# Mutating a nanobody against a MarR family protein

The target is a MarR family protein from Bacteriovorax sp. BSW11_IV.

Target sequence: MIMNKSGFYLNRTTITLRTVLQNFFNKRDIDLTPEQWAIMGLVWNFQDELKSKTLSEHFFRDKSTVSRNLKKLEDKELIQFNPSLEDSREKIIKATTKSKSIQKKVYKTINDVLEIAEEGISDKDLEITLKTLAKMDDNLSSYLKRGSNV

Starting nanobody, numbered sequentially along the chain: QVQLVESGGGLVQAGDSLRLSCAASGRSLSIYSIGWFRQALGKEREFVAVINRGTNLTYYTDSVKGRFTISRDNAKNTVYLQMNSLKPEDTAVYYCAREGDNYYGNIRAEETYAYWGQGTQVTVSS

Modelled complex:
Amino acid sequence: MIMNKSGFYLNRTTITLRTVLQNFFNKRDIDLTPEQWAIMGLVWNFQDELKSKTLSEHFFRDKSTVSRNLKKLEDKELIQFNPSLEDSREKIIKATTKSKSIQKKVYKTINDVLEIAEEGISDKDLEITLKTLAKMDDNLSSYLKRGSNV
Amino acid sequence: QVQLVESGGGLVQAGDSLRLSCAASGRSLSIYSIGWFRQALGKEREFVAVINRGTNLTYYTDSVKGRFTISRDNAKNTVYLQMNSLKPEDTAVYYCAREGDNYYGNIRAEETYAYWGQGTQVTVSS
């Protein structure tokens, strides 16, 4: 798995990024894990149309894992659930006033960490890196979707 | 270096449809969030629609929901805004914008976008 250079650095960079991000969140009194931040980013941008199924598909996680993190965010009063008007069995995820009050600080913190990670890297290399990672994600996501009909 | 060019604007009557295009030169649009904003005469520029990177999620301001559709054609490096059932209050200069590199922000807010087109005029008469 991590025997080749790309697999090693992808895994290592993910671990160090999560560690630094959590340290910054703790230092700045942001009560989020990196996974919870990823969910909140979508909630803040798409709250009136965001369903838990969409989160499972986006993160390729089972519904119980997504539900557990959503419950933790609800317990922290950062999200709430409203029934969908189109289908009462579906729940729409909405950002709370409390979560909106920290949104700017969270975004600044994420961007500060990215600035550390990207120090000394040219804009050209960052764009190439982004395209490469996006293509790898597309390839792996396509593989998972072909298998999802089992 | 990204240059965005809007096209497809014009003068139409209420109830008509228009399709705006946002084409990019230089860098790809395919992995970025792309937004449409509009500015009516004497008003501040306002958010209209966005298509999110990687998720195909879209969001629309309430006044256009159900009438406008944002879409992306990665092969042509182009984003579209299909505007149906146009109303006089849709009259504005329409801008497309691409989010900045490697920065997170509210994708409905102007400050999240680093690259902007010159704008295309849409005028809807009664």

All structures and binding effects described here are computed predictions, with no measurement behind them.

1. With N102->E in the nanobody's CDR3, the modelled interface deteriorates. N102 rests against the target's E118, whereas the glutamate finds no lasting partner, plausibly because the two negative charges repel. The nanobody also shifts, gaining contacts with the target's Y107 and Q47 but losing others, including the salt bridge from framework residue K65 to the target's E49. The starting sequence remains the working design.

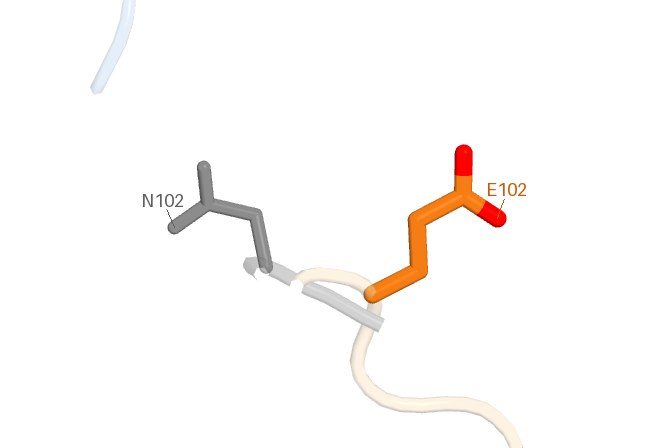
N102->E, with the old side chain in gray overlaid on the new pose and the new one in orange; target residues, blue in these close-ups, are too distant to appear here. Dashes in these pictures mark polar contacts in a single prediction; the text goes by what most predictions agree on, which may be fewer bonds.

2. The CDR2 mutation Y59->F improves the modelled interface. Stripped of its hydroxyl, the ring still lies against the target's F46 and now also touches E49. The pose shifts: the K65 salt bridge and contacts with the target's N111 disappear, while CDR3 gains backbone hydrogen bonds to the target's N45 and a contact with Q47. The benefit may come from this repositioning as much as from the less polar ring. This mutant becomes the working design.

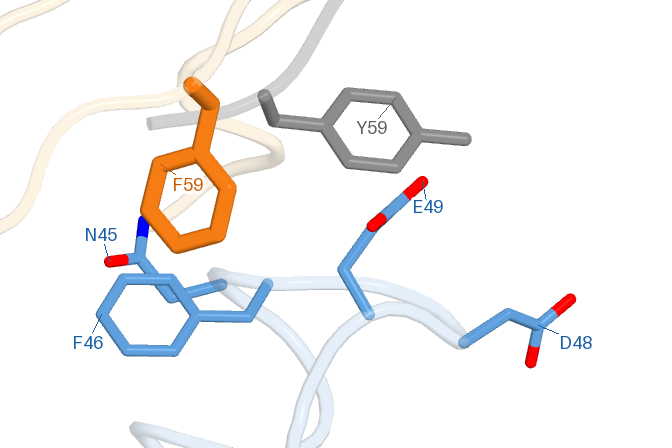
Y59->F beside target residues N45, F46, D48 and E49.

3. I31->F/D101->R leaves the modelled interface about as good as before. In CDR1, phenylalanine keeps the isoleucine's contacts with the target's L130 and K131 and extends to A134. In CDR3, arginine replaces an unengaged aspartate and forms salt bridges with the target's E118 and D123. Both changes look chemically sensible, and the contacts do not explain the lack of progress, although the nanobody's S28 does lose touch with the target's K131. The pair is not adopted.

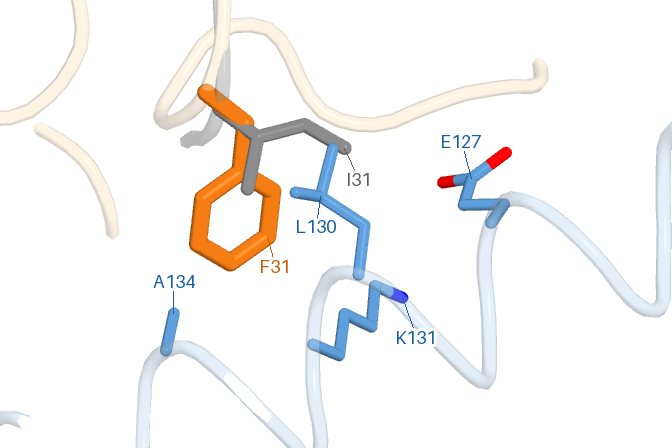
I31->F with target residues E127, L130, K131 and A134.

4. The modelled interface deteriorates with S28->D/R108->T. In CDR1, aspartate preserves the serine's backbone hydrogen bond to the target's E127 and adds a salt bridge to K131. In CDR3, however, R108 donates hydrogen bonds to the backbone of the target's F46 and Q47, and the short threonine makes no stable contact. The nanobody's G105 also loses its bond to the target's N45. These losses probably outweigh the new charge pair, and the working design is unchanged.

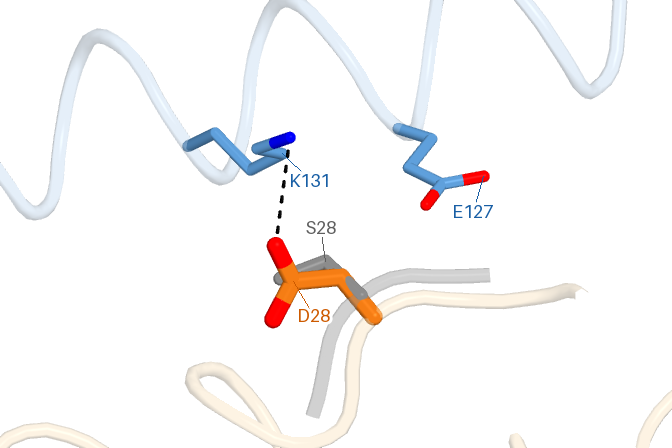
S28->D near the target's E127 and K131.

5. For I31->F/N52->F, the modelled interface improves. F31 again reaches the target's A134. In CDR2, N52 touches only the target's F46, while phenylalanine spreads across target residues L42, N45, F46 and F59, a largely hydrophobic patch that suits an aromatic ring. Since I31->F brought no net gain in mutant 3, position 52 is the likelier source of the benefit, though it is not tested alone. Both mutations are carried forward.

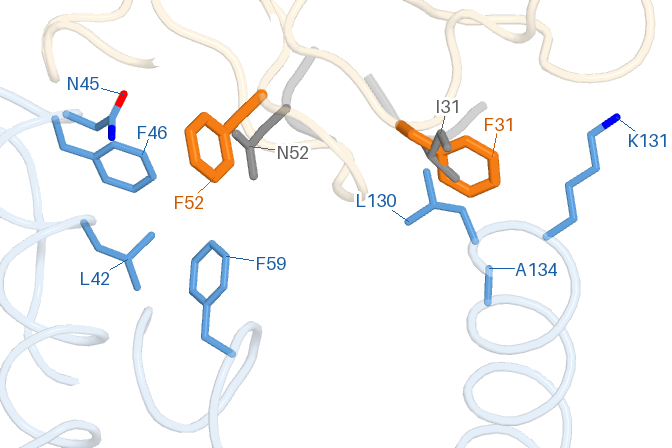
N52->F and I31->F with target residues L42, N45, F46, F59, L130, K131 and A134.

6. Introducing L57->H/D101->R improves the modelled interface. Histidine in CDR2 keeps the leucine's contacts with the target's F46 and T54 but gives up those with its H58 and F59. R101 once more pairs with the acidic E118 and D123, where aspartate has no partner. Elsewhere, CDR3 trades some contacts, including those with the target's F46, for hydrogen bonds to target residues Q103, Q47 and N45. Better charge matching may help, but the two effects cannot be separated. Both mutations join the working design.

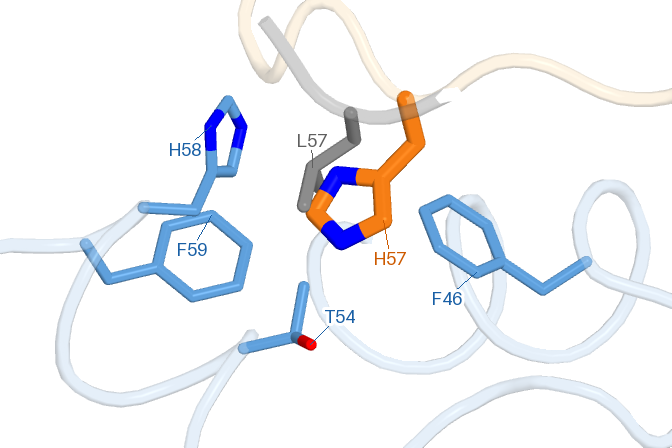
L57->H among the target's F46, T54, H58 and F59.

7. F52->Y/G105->P improves the modelled interface. Tyrosine covers the target's L42, N45 and F46 just as phenylalanine does. In CDR3, proline exchanges the glycine's backbone hydrogen bond to the target's Q103 for close contact with target residues Q103 and Y107. Proline also restricts backbone motion, so it may steady the loop while adding nonpolar surface, although either mutation could be responsible. The working design takes on both.

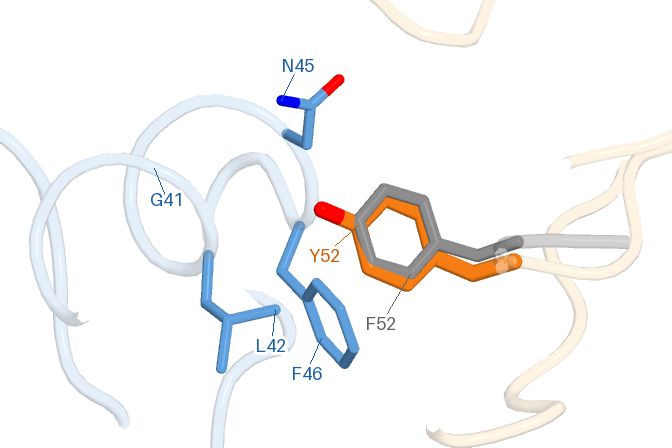
F52->Y beside the target's G41, L42, N45 and F46.

8. With P105->Y/I107->R, the modelled interface deteriorates sharply. Tyrosine retains the proline's neighbors, target residues Q103 and Y107, and adds K104. Arginine still touches the target's N45, but hydrogen-bonds to it through its side chain where isoleucine uses its backbone. These contacts hardly account for so large a setback. Lost proline rigidity or a poor fit for two bulky residues in CDR3 are possible causes. The working design keeps P105 and I107.

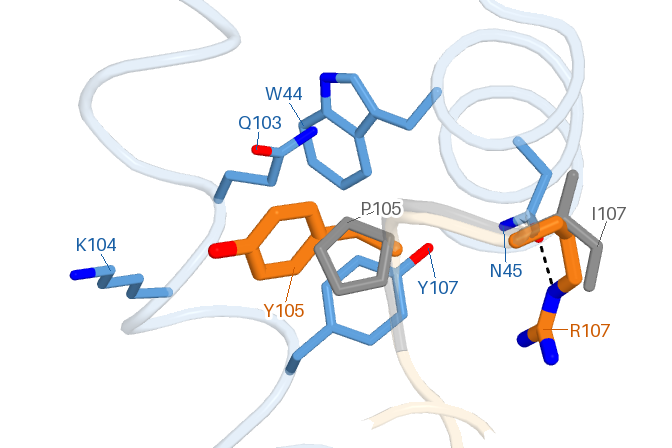
P105->Y and I107->R with target residues W44, N45, Q103, K104 and Y107.

9. F59->L/N102->L makes the modelled interface deteriorate markedly. Each leucine inherits its predecessor's partners: the target's F46 and E49 for position 59, and N111 for position 102. The nanobody's K65 regains its salt bridge to E49, while Y52 loses touch with the target's N45. The contacts leave the size of the decline unexplained, but leucine may fit against F46 less well than a flat ring, or suit the polar N111 less well than asparagine. Neither mutation is kept.

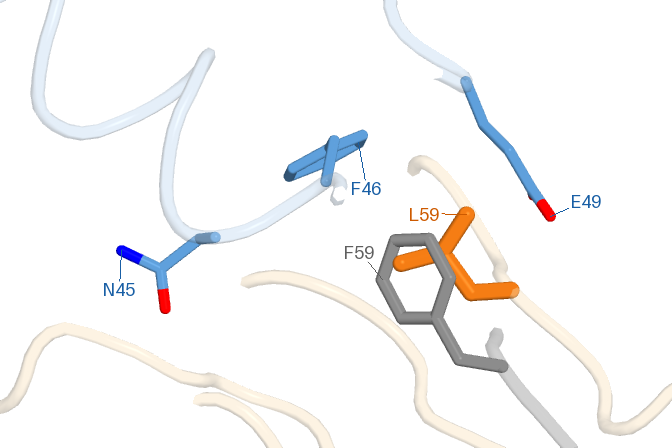
F59->L in the nanobody, next to the target's N45, F46 and E49.

10. Under Y52->D/R53->T, both in CDR2, the modelled interface deteriorates. Aspartate hydrogen-bonds to the target's N45 but abandons the L42 and F46 surface that tyrosine covers, and the nanobody's Y104 loses its backbone bond to N45. Position 53 has no persistent partner with either residue. The likely cost is therefore the exchange of an aromatic ring for a small charged group beside a hydrophobic patch. The working design stands.

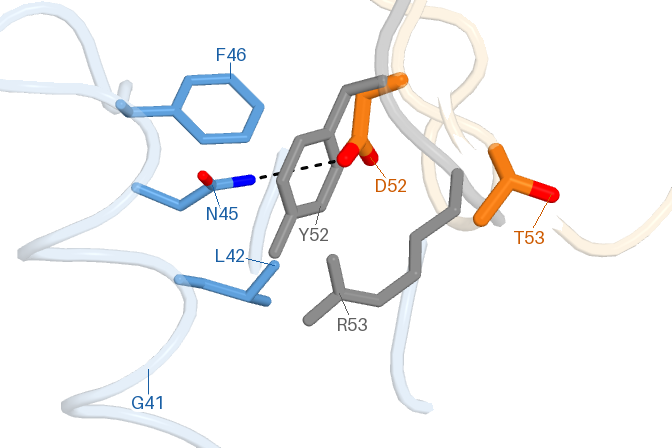
Y52->D and R53->T with the target's G41, L42, N45 and F46.

11. The CDR1 pair R27->G/F31->L leaves the modelled interface essentially level. Arginine lies against the target's D123 and E127, whereas glycine only grazes E127. The nanobody's Y32 appears to compensate, forming a hydrogen bond to E127 and touching L130. Leucine meanwhile keeps all of the phenylalanine's partners, the target's L130, K131 and A134, suggesting that position 31 need not be aromatic. The working design retains R27 and F31.

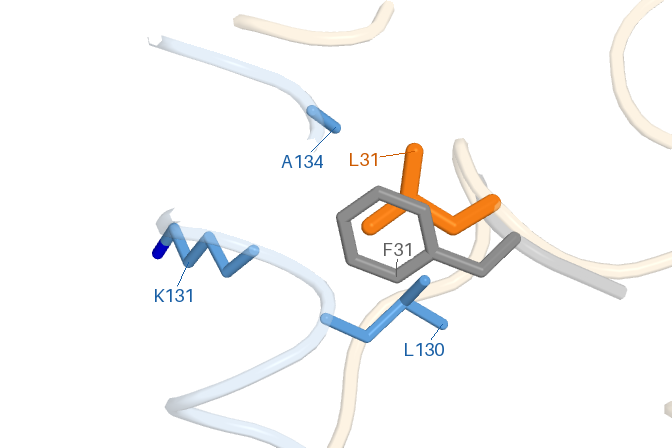
F31->L against the target's L130, K131 and A134.

12. The modelled interface deteriorates severely with F31->D/Y104->I. Aspartate holds on to the target's L130 alone, losing K131 and A134, and its charge is a poor match for that nonpolar side chain. In CDR3, Y104 makes a backbone hydrogen bond to the target's N45, while isoleucine merely brushes target residues N45 and Y107. The nanobody's Y103 also loses the target's L114. With both loops disturbed, the blame cannot be divided, and the mutant is set aside.

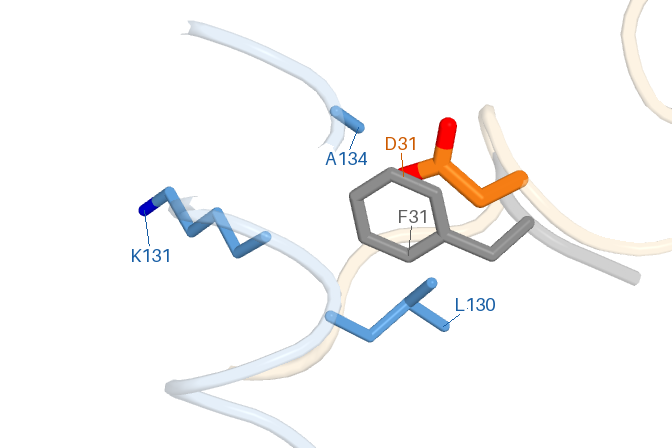
F31->D near target residues L130, K131 and A134.

13. When S28->D/R101->T is applied, the modelled interface deteriorates. D28 keeps the backbone bond to the target's E127 and touches K131, this time without a salt bridge. Threonine, short and neutral, cannot replace the salt bridge from R101 to the target's E118. That loss is the more evident explanation, although S28->D has now appeared in two unfavorable pairs and may contribute. The working design keeps S28 and R101.

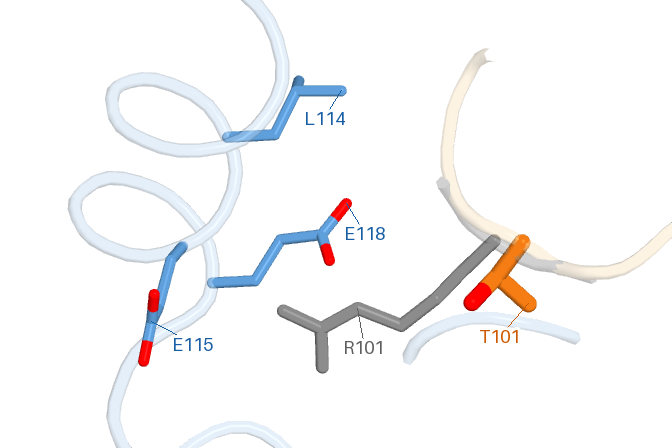
R101->T with the target's L114, E115 and E118.

14. Y52->S/N102->D causes the modelled interface to deteriorate steeply. Serine makes none of the tyrosine's contacts with the target's L42, N45 and F46, lacking even the hydrogen bond that aspartate managed in mutant 10. D102 still touches the target's N111, as asparagine does, but brings a negative charge to a loop that faces the target's E118. Uncovering the hydrophobic patch probably hurts, and the charge may add to the damage. Neither change is adopted.

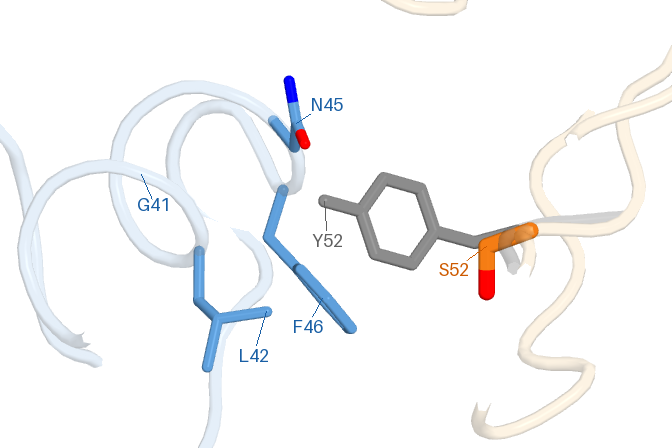
Y52->S beside target residues G41, L42, N45 and F46.

15. With F31->I/R101->D, which restores two starting residues, the modelled interface deteriorates substantially. Isoleucine touches the target's L130 and A134 but loses K131. Aspartate forfeits the salt bridge to the target's E118 and may be repelled by it. The opposite pair of mutations made no real difference in mutant 3, so the value of these residues seems to depend on the rest of the nanobody. F31 and R101 stay.

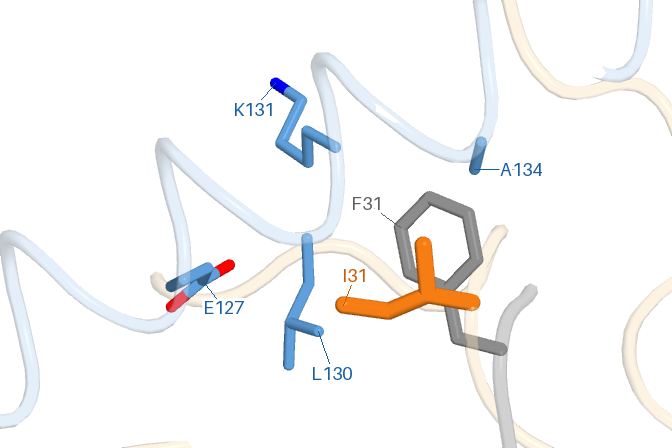
F31->I with the target's E127, L130, K131 and A134.

16. R101->V/R108->H makes the modelled interface deteriorate greatly. Valine only skims the target's L114 and offers no charge to E118. Histidine touches the target's Q47, but loses both the arginine's hydrogen bond to that residue and its salt bridge to E49. The nanobody's Y32 gains a contact with the target's L130, evidently too little to offset the removal of two long, positive side chains from acidic partners. The working design is unchanged.

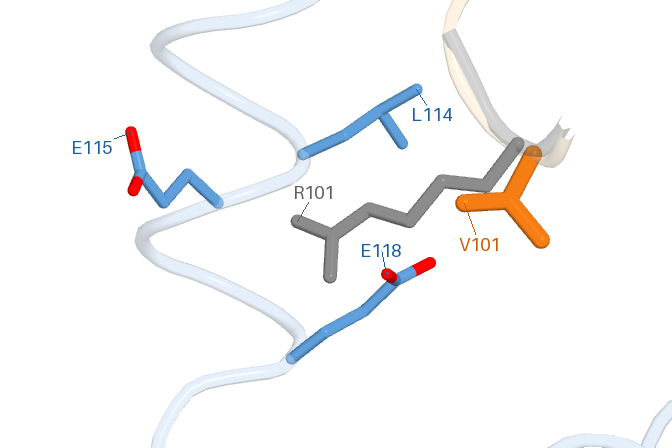
R101->V near the target's L114, E115 and E118.

The best design overall is mutant 7, which differs from the start by I31->F/N52->Y/L57->H/Y59->F/D101->R/G105->P. Its modelled interface is far better than the original one and is predicted with confidence.

Final sequence: QVQLVESGGGLVQAGDSLRLSCAASGRSLSFYSIGWFRQALGKEREFVAVIYRGTNHTFYTDSVKGRFTISRDNAKNTVYLQMNSLKPEDTAVYYCAREGRNYYPNIRAEETYAYWGQGTQVTVSS

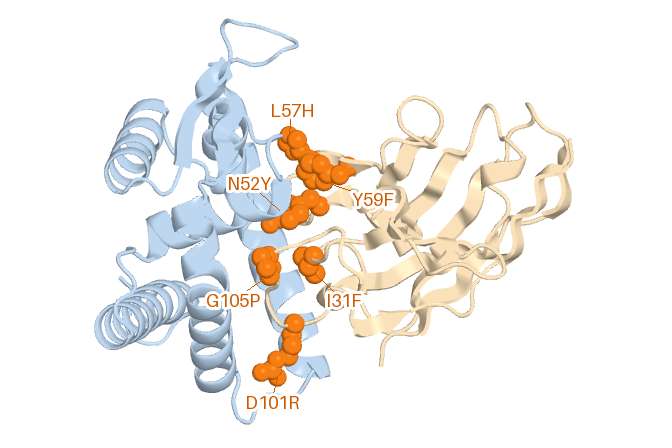
The whole final complex, with the target in pale blue, the nanobody in pale orange and the side chains that differ from the start as orange spheres.

For this target, the predictions favor rings in CDR2 around the target's F46. Nanobody position 52 suits tyrosine or phenylalanine covering L42, N45 and F46, while position 59 suits phenylalanine, and H57 also hydrogen-bonds to the target's T54. In CDR1, a large hydrophobic residue at position 31, phenylalanine or apparently leucine, fits the target's L130, K131 and A134.

In CDR3, the predictions favor arginine at 101 and 108, facing the target's E118 and its Q47 and E49, respectively. The nanobody's Y103 lies against target residues W37, Y107, I110 and L114, and P105 against target residues Q103 and Y107. The backbones of the nanobody's Y104 and I107 hydrogen-bond to the target's N45, and neutral, polar N102 sits beside the target's N111.

The nanobody changes to avoid are small polar residues at 52, acidic ones at 31, 101 or 102, loss of either CDR3 arginine, and bulky replacements at 105 and 107 together. Most of these preferences are inferred from paired mutations, so they are firmer for the combinations than for any single residue.